# Nanobody design against human T cell receptor alpha variable 9-2

Target, T cell receptor alpha variable 9-2: DSVTQMEGPVTLSEEAFLTINCTYTATGYPSLFWYVQYPGEGLQLLLKATKADDKGSNKGFEATYRKETTSFHLEKGSVQVSDSAVYFCALS

Starting nanobody (residues numbered sequentially along the chain): DVQLQESGGGLVQAGGSLRLSCAASGSISSMPLLGWWRQAPGKEREFVARIIPSGSTYLADSVKGRFTISIDSAENTLALQMNRLKPEDTAVYYCFAASDSVYWGQGTQVTVSS

The two are predicted to dock like this:
Amino acid sequence: DSVTQMEGPVTLSEEAFLTINCTYTATGYPSLFWYVQYPGEGLQLLLKATKADDKGSNKGFEATYRKETTSFHLEKGSVQVSDSAVYFCALS
Amino acid sequence: DVQLQESGGGLVQAGGSLRLSCAASGSISSMPLLGWWRQAPGKEREFVARIIPSGSTYLADSVKGRFTISIDSAENTLALQMNRLKPEDTAVYYCFAASDSVYWGQGTQVTVSS
């Protein structure tokens, strides 16, 4: 099982629609997770989804568990500069 | 609640190597995200490396090619192999394990001298 995402700091402009891609490879039914680390803070759970077609949401972020494309892309439609952070996709 | 305990820190000369270990009270092989952070004196915590249960890894640019992260499921430990150490790698190293909550170890000091 594996996760592929763009990792590292994400620099954001206001008003932008944000998408951070995540795809995975798994033989079972993983739960999917997004974590965030804001500057000066510790890592925290942003959102999760535990079964196919579930949508996780928090703080205006959303991600849909898509088994057909094996993806869990993180989206937010009205980003703020304060959303600049490091984002991590994970599975279990 | 998962308890984490780091070991393997110490004093090493620049160019040297250290291997850190992180022992866990619960199963780490089922945790969605495991990894290492570090904090140098007067600085904010810095991401070092993470690994997921499948063995897929990601390392910060500052340590790529020098550090390797791994899981030993049989020993229920997370390891960080640190090679070609530099003085700027001096920091307290913390392991973490994340699920619905994020758990941290107490930290182990790594000091790299010239």

All structures and binding outcomes described here were predicted from modelled complexes, and none was measured.

## The nanobody loops and the target's Phe88–Ser92 strand

The first candidate, L33N in the nanobody's CDR1, underperformed the starting design in silico. It replaced a hydrophobic side chain with a polar amide, but neither sequence had a reliable binding geometry, so no particular contact could account for the decline.

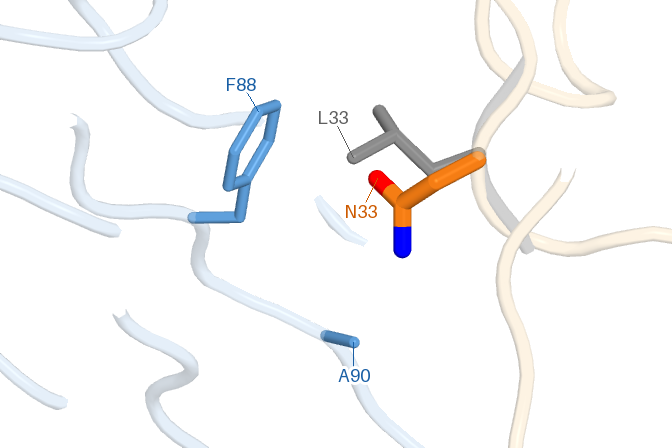
L33N near target Phe88 and Ala90, with the earlier binder superposed on the new pose, the old side chain in gray, the new one in orange and target residues in blue. Here and below, any dashes link polar atoms that lie close in one sampled model; the description keeps to bonds found in a majority of the models.

P32W, also in CDR1, was predicted to be deleterious. A compact, rigid proline gave way to a bulky indole, and the nanobody's placement stayed too uncertain to say why this hurt.

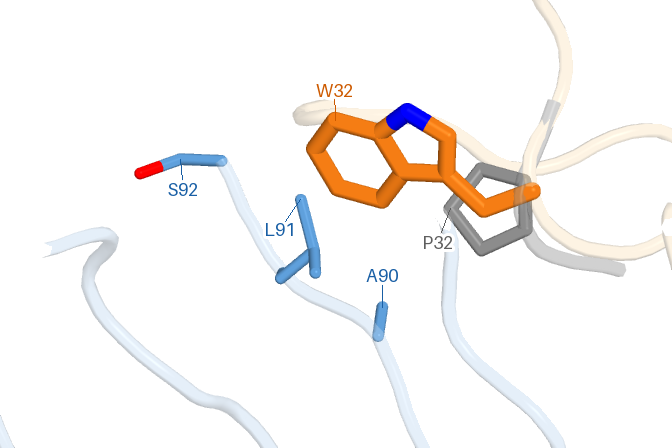
P32W near target Ala90, Leu91 and Ser92, with the earlier binder superposed on the new pose.

Combining Y58W in CDR2 with D100W in CDR3 lowered predicted affinity. This candidate added aromatic bulk and removed a negative charge. It yielded no dependable complex either, and the effects of the two substitutions could not be separated.

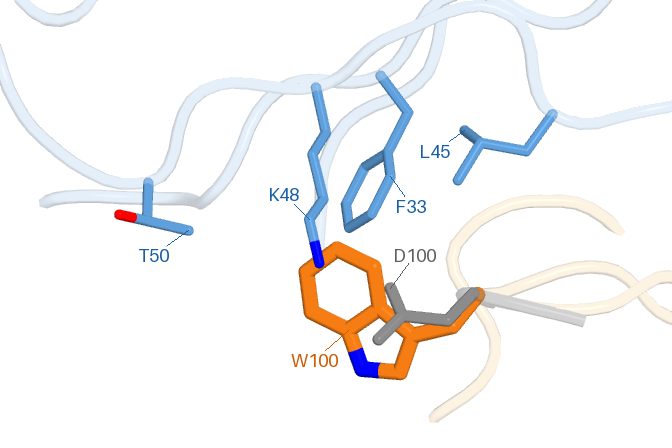
D100W with target Phe33, Leu45, Lys48 and Thr50.

With P53G in CDR2, the modelled interface improved, and the nanobody took up a well-defined position on the target. Gly53 itself only grazed target Leu91, so the benefit probably came from removing proline's ring and its constraint on the backbone, letting the loop settle. This candidate became the parent sequence.

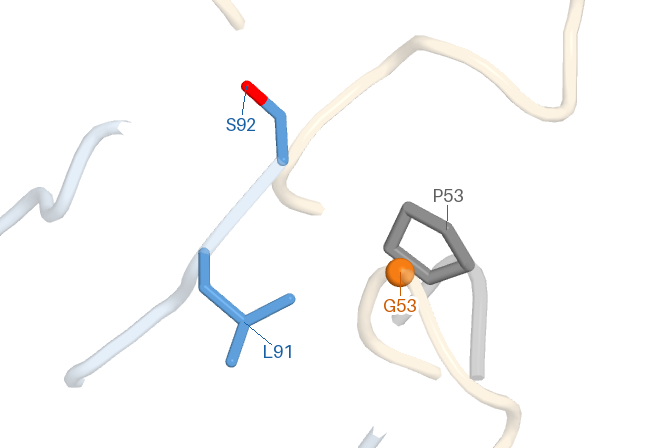
P53G with target Leu91 and Ser92.

## Contacts around target Tyr35, Leu43 and Lys48

The CDR3 pair S99A and V102L was expected to give a much weaker binder. In the parent sequence, the backbone of Ser99 hydrogen-bonded to target Tyr35, and Val102 rested against target Leu43. The candidate had no reliable pose. Alanine can offer the same backbone bond, which cast some suspicion on the longer, differently branched leucine, although the pair did not establish this.

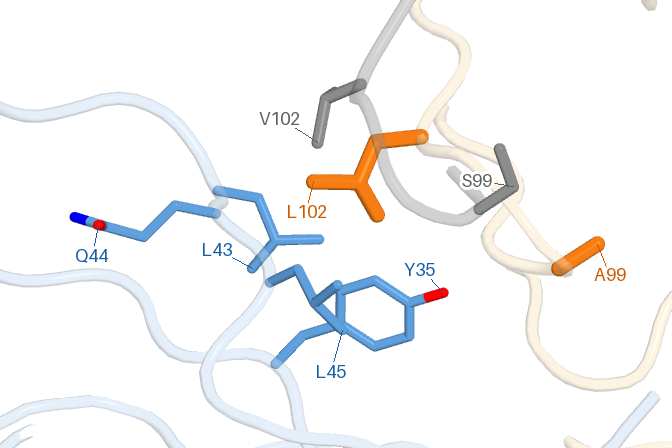
V102L and S99A with target Tyr35, Leu43, Gln44 and Leu45.

Predicted affinity fell sharply with S54D in CDR2 and D100G in CDR3. Nanobody Ser54 had lain against target Asp1 and made two hydrogen bonds to its backbone, while nanobody Asp100 had formed a salt bridge with target Lys48. The candidate lost its defined placement. Either substitution could have been responsible, since one put an acid beside another acid and the other deleted a complementary charge.

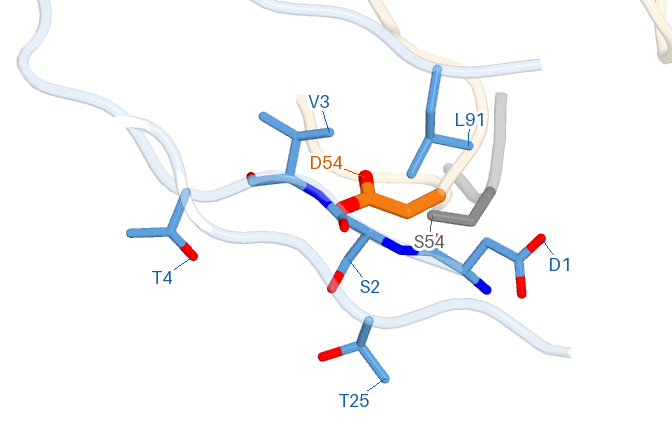
S54D, superposed on the earlier design's pose, with target Asp1, Ser2, Val3, Thr4, Thr25 and Leu91.

L33S was predicted to be strongly deleterious. Nanobody Leu33 had nestled against the rings of target Tyr35 and Phe88, and with serine the complex was no longer modelled with confidence. Taken with the earlier asparagine, this suggested that a polar side chain was a poor substitute for leucine against that aromatic surface.

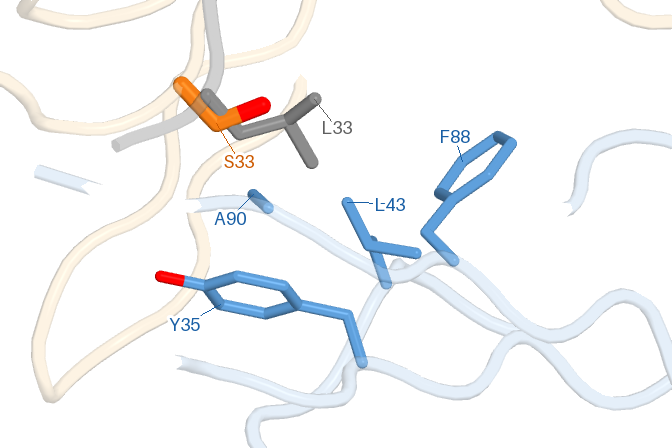
L33S with target Tyr35, Leu43, Phe88 and Ala90.

## CDR2 and the target's N-terminal segment

The CDR2 candidate G55A outperformed the parent sequence in silico by a wide margin. Like the glycine, Ala55 made only glancing contact with target Asp1, and the differences lay elsewhere. Nanobody Tyr58 replaced Ser56 as the hydrogen-bond partner of the target's Val3 backbone, and nanobody Asp100 gained close contact with target Lys48. Framework Phe47 lost its contact with target Phe88.

Alanine restricts the backbone more than glycine, so it may have steadied CDR2 in a useful shape. G55A joined P53G in the parent sequence.

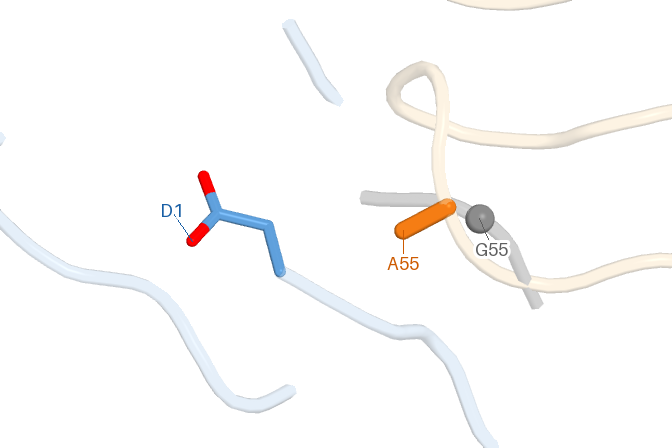
G55A beside target Asp1.

R50Q in CDR2, together with V102Y in CDR3, made the modelled interface deteriorate badly. Nanobody Arg50 had lain against target Phe88, and Val102 had brushed target Leu43 and Gln44. No trustworthy pose remained. Glutamine lacks arginine's reach and charge, and tyrosine needs far more room than valine, but neither could be singled out.

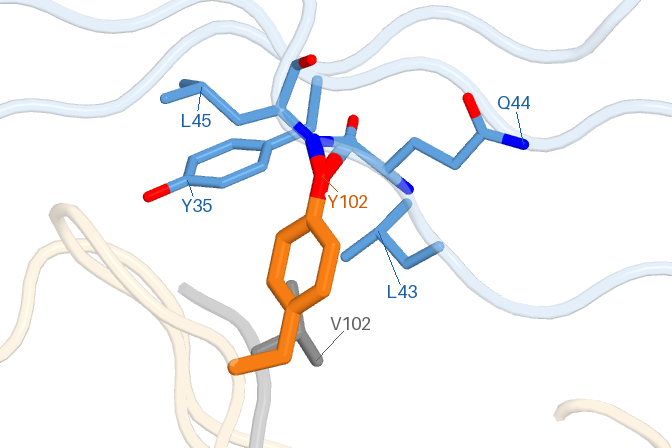
V102Y with target Tyr35, Leu43, Gln44 and Leu45.

I52L in CDR2 was expected to be a far weaker binder. Nanobody Ile52 had fitted against target Val3 and Ala90, whereas the leucine candidate could not be placed reliably. The two residues have the same size and similar hydrophobicity, so shape probably mattered, with isoleucine's branch next to the backbone suiting this site.

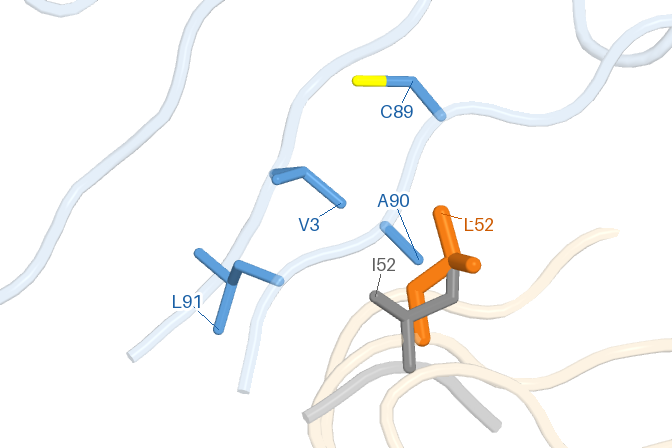
I52L with target Val3, Cys89, Ala90 and Leu91.

G53R caused a large drop in predicted affinity. Nanobody Gly53 had only skimmed target Asp1 and Leu91. Arginine made fuller contact with target Leu91 and Ser92, but the hydrogen bond from nanobody Tyr58 to the target's Val3 backbone disappeared. The long side chain may have nudged CDR2 out of position. Since glycine also did better than proline, this position appeared to favor a small, flexible residue.

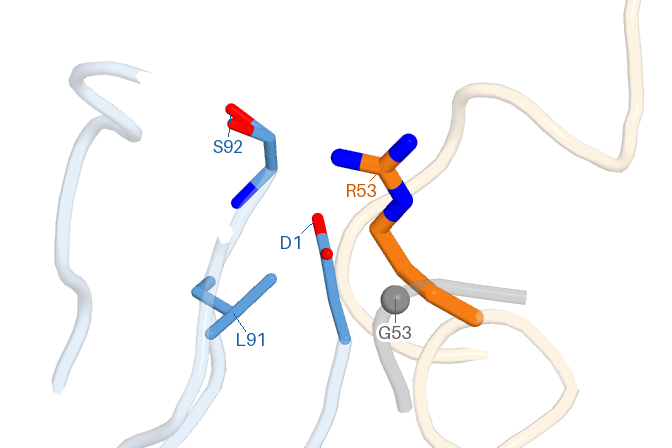
G53R with target Asp1, Leu91 and Ser92.

## CDR1, CDR3 and the surface from target Phe33 to Ala90

On its own, S99A was predicted to be neutral, and Ser99 was retained. Nanobody Ala99 kept the backbone hydrogen bond to target Tyr35, so the serine hydroxyl seemed dispensable. This pointed further toward V102L as the problem in the earlier pair, although that pair had been made in a different parent sequence.

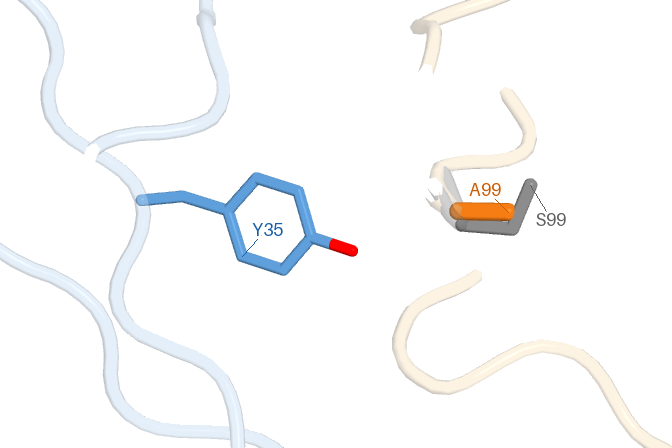
S99A beside target Tyr35.

A candidate carrying M31F in CDR1 and I52N in CDR2 underperformed severely in silico. Nanobody Met31 had lightly touched target Leu91 and Ser92, while Phe31 found no consistent partner. Asn52 stayed against target Ala90 and hydrogen-bonded to the backbone of target Cys89, but gave up isoleucine's contact with target Val3.

Elsewhere, nanobody Leu33 and Phe47 met target Phe88, and Ser54 bonded to the target's Asp1 backbone. However, Tyr58 lost its bond to target Val3, and Asp100 lost its close packing with target Lys48. The result was consistent with a need for isoleucine at position 52, though M31F may have contributed.

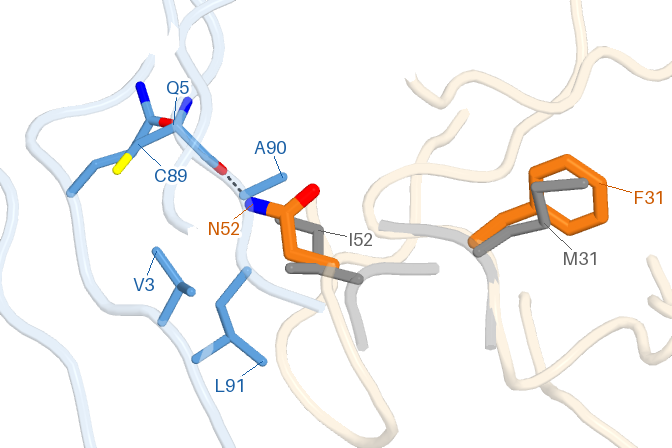
I52N and M31F with target Val3, Gln5, Cys89, Ala90 and Leu91.

P32A combined with S99I was predicted to be highly deleterious. Nanobody Pro32 had sat against target Phe33, Leu91 and Ser92, and alanine reached only Phe33. Ile99 kept the backbone bond to target Tyr35 and added contact with target Phe33. Meanwhile, nanobody Ala98 lost its own backbone bond to that tyrosine, and Asp100 no longer packed against target Lys48. Reduced coverage by CDR1 and crowding of CDR3 were both plausible causes.

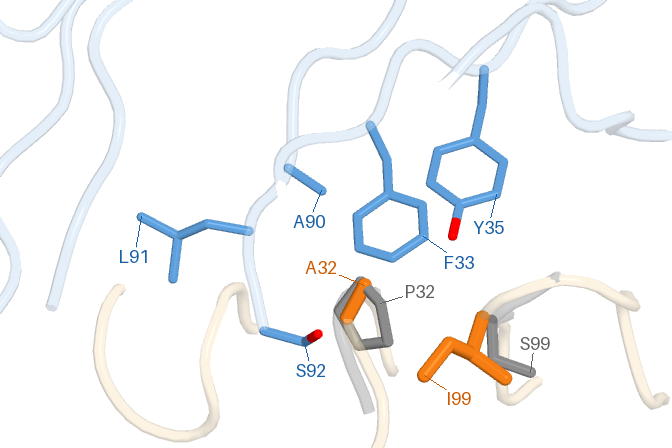
P32A and S99I with target Phe33, Tyr35, Ala90, Leu91 and Ser92.

The modelled interface deteriorated markedly with P32N. Nanobody Asn32 kept proline's contacts with target Phe33 and Ser92 and added a hydrogen bond to target Tyr35, but no longer met target Leu91.

The rest of the nanobody also shifted. Its Tyr58 bonded to the backbone of target Gly8 instead of Val3, Ser56 left target Ser2, and Ala98 lost its bond to target Tyr35, while Leu33 and Phe47 gained contact with target Phe88. Every replacement of Pro32 had come with a poorer prediction, suggesting that its compact, rigid ring helped seat the loop.

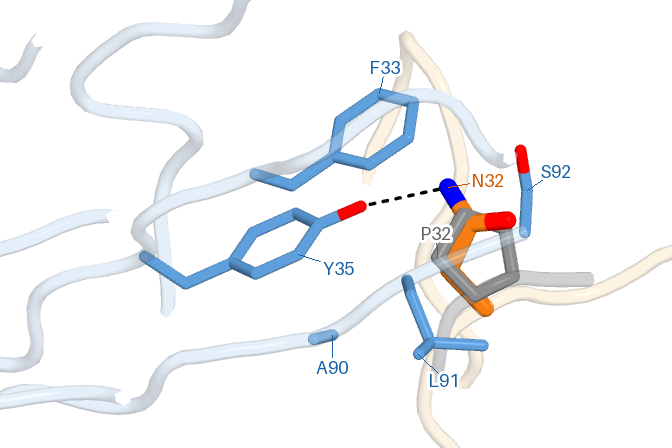
P32N with target Phe33, Tyr35, Ala90, Leu91 and Ser92.

## The patch around target Leu43

V102I left predicted affinity essentially unchanged and was not carried forward. Where nanobody Val102 had only brushed target Leu43 and Gln44, isoleucine packed against both and against target Tyr35. The extra contact brought no evident gain. Valine and isoleucine both branch next to the backbone, which may explain why they were interchangeable, although leucine and tyrosine had been tried only in pairs.

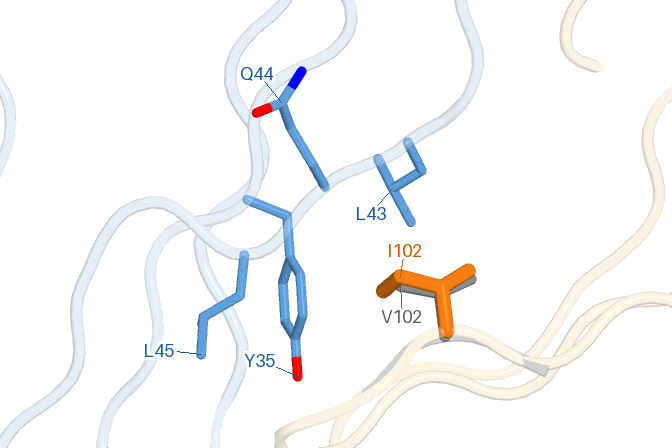
V102I with target Tyr35, Leu43, Gln44 and Leu45.

With F96L and S101D in CDR3, the candidate was expected to be a much stronger binder. Nanobody Leu96 lay against target Leu43, as the phenylalanine had, and neither Ser101 nor Asp101 made lasting contact with the target. Framework Trp37 exchanged packing against target Gln37 for a hydrogen bond to it, and framework Glu44 reached target Pro39. Nanobody Leu33 gained contact with target Ala90, while Ala98 lost its backbone bond to target Tyr35.

The smaller leucine may have let the framework settle closer, or the aspartate may have influenced the shape of CDR3. Their contributions were not separated, and both entered the parent sequence.

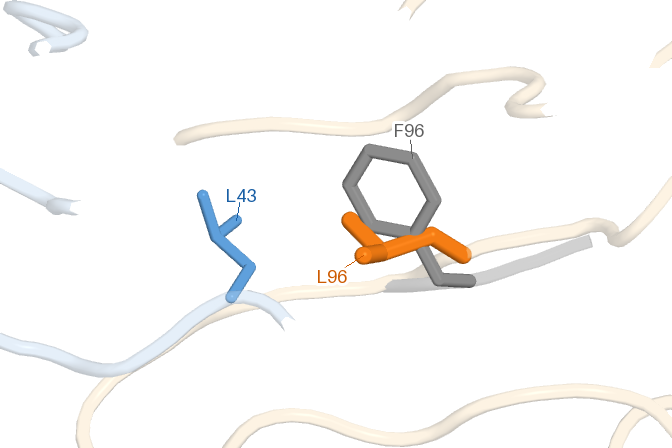
F96L beside target Leu43.

Predicted affinity fell steeply with L33R. Nanobody Leu33 had been in contact with target Tyr35, Leu43 and Ala90, and the arginine candidate had no reliable pose. A long, charged side chain was probably hard to bury in this largely nonpolar site, in keeping with the results for asparagine and serine.

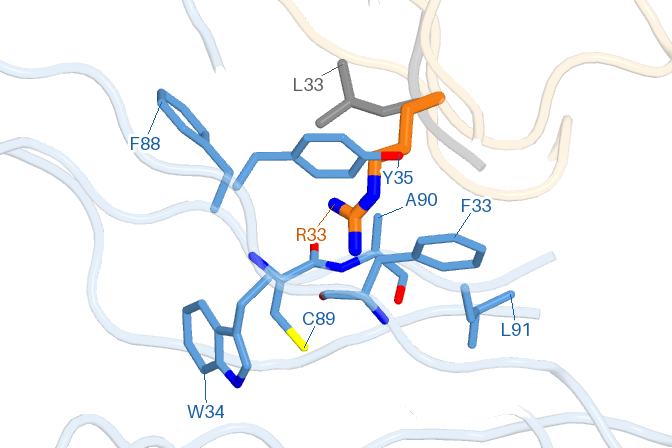
L33R, superposed on the earlier design's pose, with target Phe33, Trp34, Tyr35, Phe88, Cys89, Ala90 and Leu91.

## The overall interface

The best design carried P53G, G55A, F96L and S101D. It had a confidently modelled interface and far outperformed the starting nanobody in silico.

Final sequence: DVQLQESGGGLVQAGGSLRLSCAASGSISSMPLLGWWRQAPGKEREFVARIIGSASTYLADSVKGRFTISIDSAENTLALQMNRLKPEDTAVYYCLAASDDVYWGQGTQVTVSS

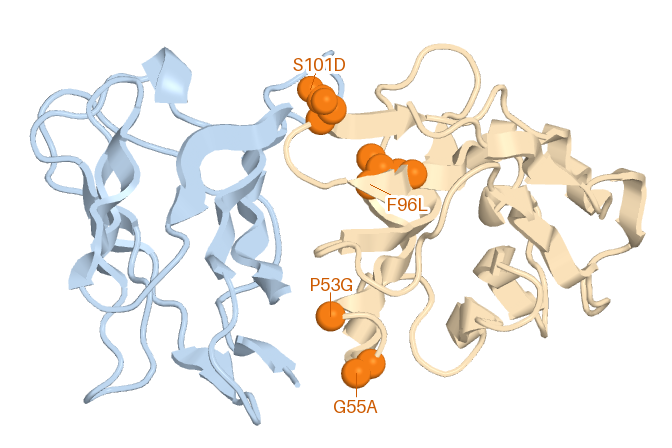
The whole final complex, with the target in pale blue, the nanobody in pale orange and side chains that differ from the start as orange spheres.

The predictions favored hydrophobic coverage of target Tyr35, Leu43, Phe88 and Ala90. Nanobody Leu33 and Leu96 supplied this alongside the framework aromatics Trp37, Phe47 and Trp104, with valine or isoleucine acceptable at position 102. Shape appeared especially important for nanobody Pro32, against target Phe33 and Ser92, and for Ile52, against target Val3, Ala90 and Leu91.

Polar contacts surrounded this core. Nanobody Arg50 and Asp100 formed salt bridges with target Glu7 and Lys48, respectively, and Ser56 and Tyr58 bonded to the backbone of target Asp1 and Val3. Framework Trp37 and Arg45 bonded to target Gln37, and Glu44 to the backbone of target Gly40. Position 99 engaged target Tyr35 through its backbone and accepted serine or alanine. In CDR2, the models preferred Gly53 and Ala55, probably for their effect on loop shape.

The predictions argued against polar or charged residues at nanobody position 33, proline or arginine at 53, and replacing Pro32 or Ile52. Evidence from paired substitutions also suggested keeping the charges of Arg50 and Asp100. Extra contacts at a substituted residue were not enough to improve a design, particularly when they came at the cost of the bond between nanobody Tyr58 and target Val3.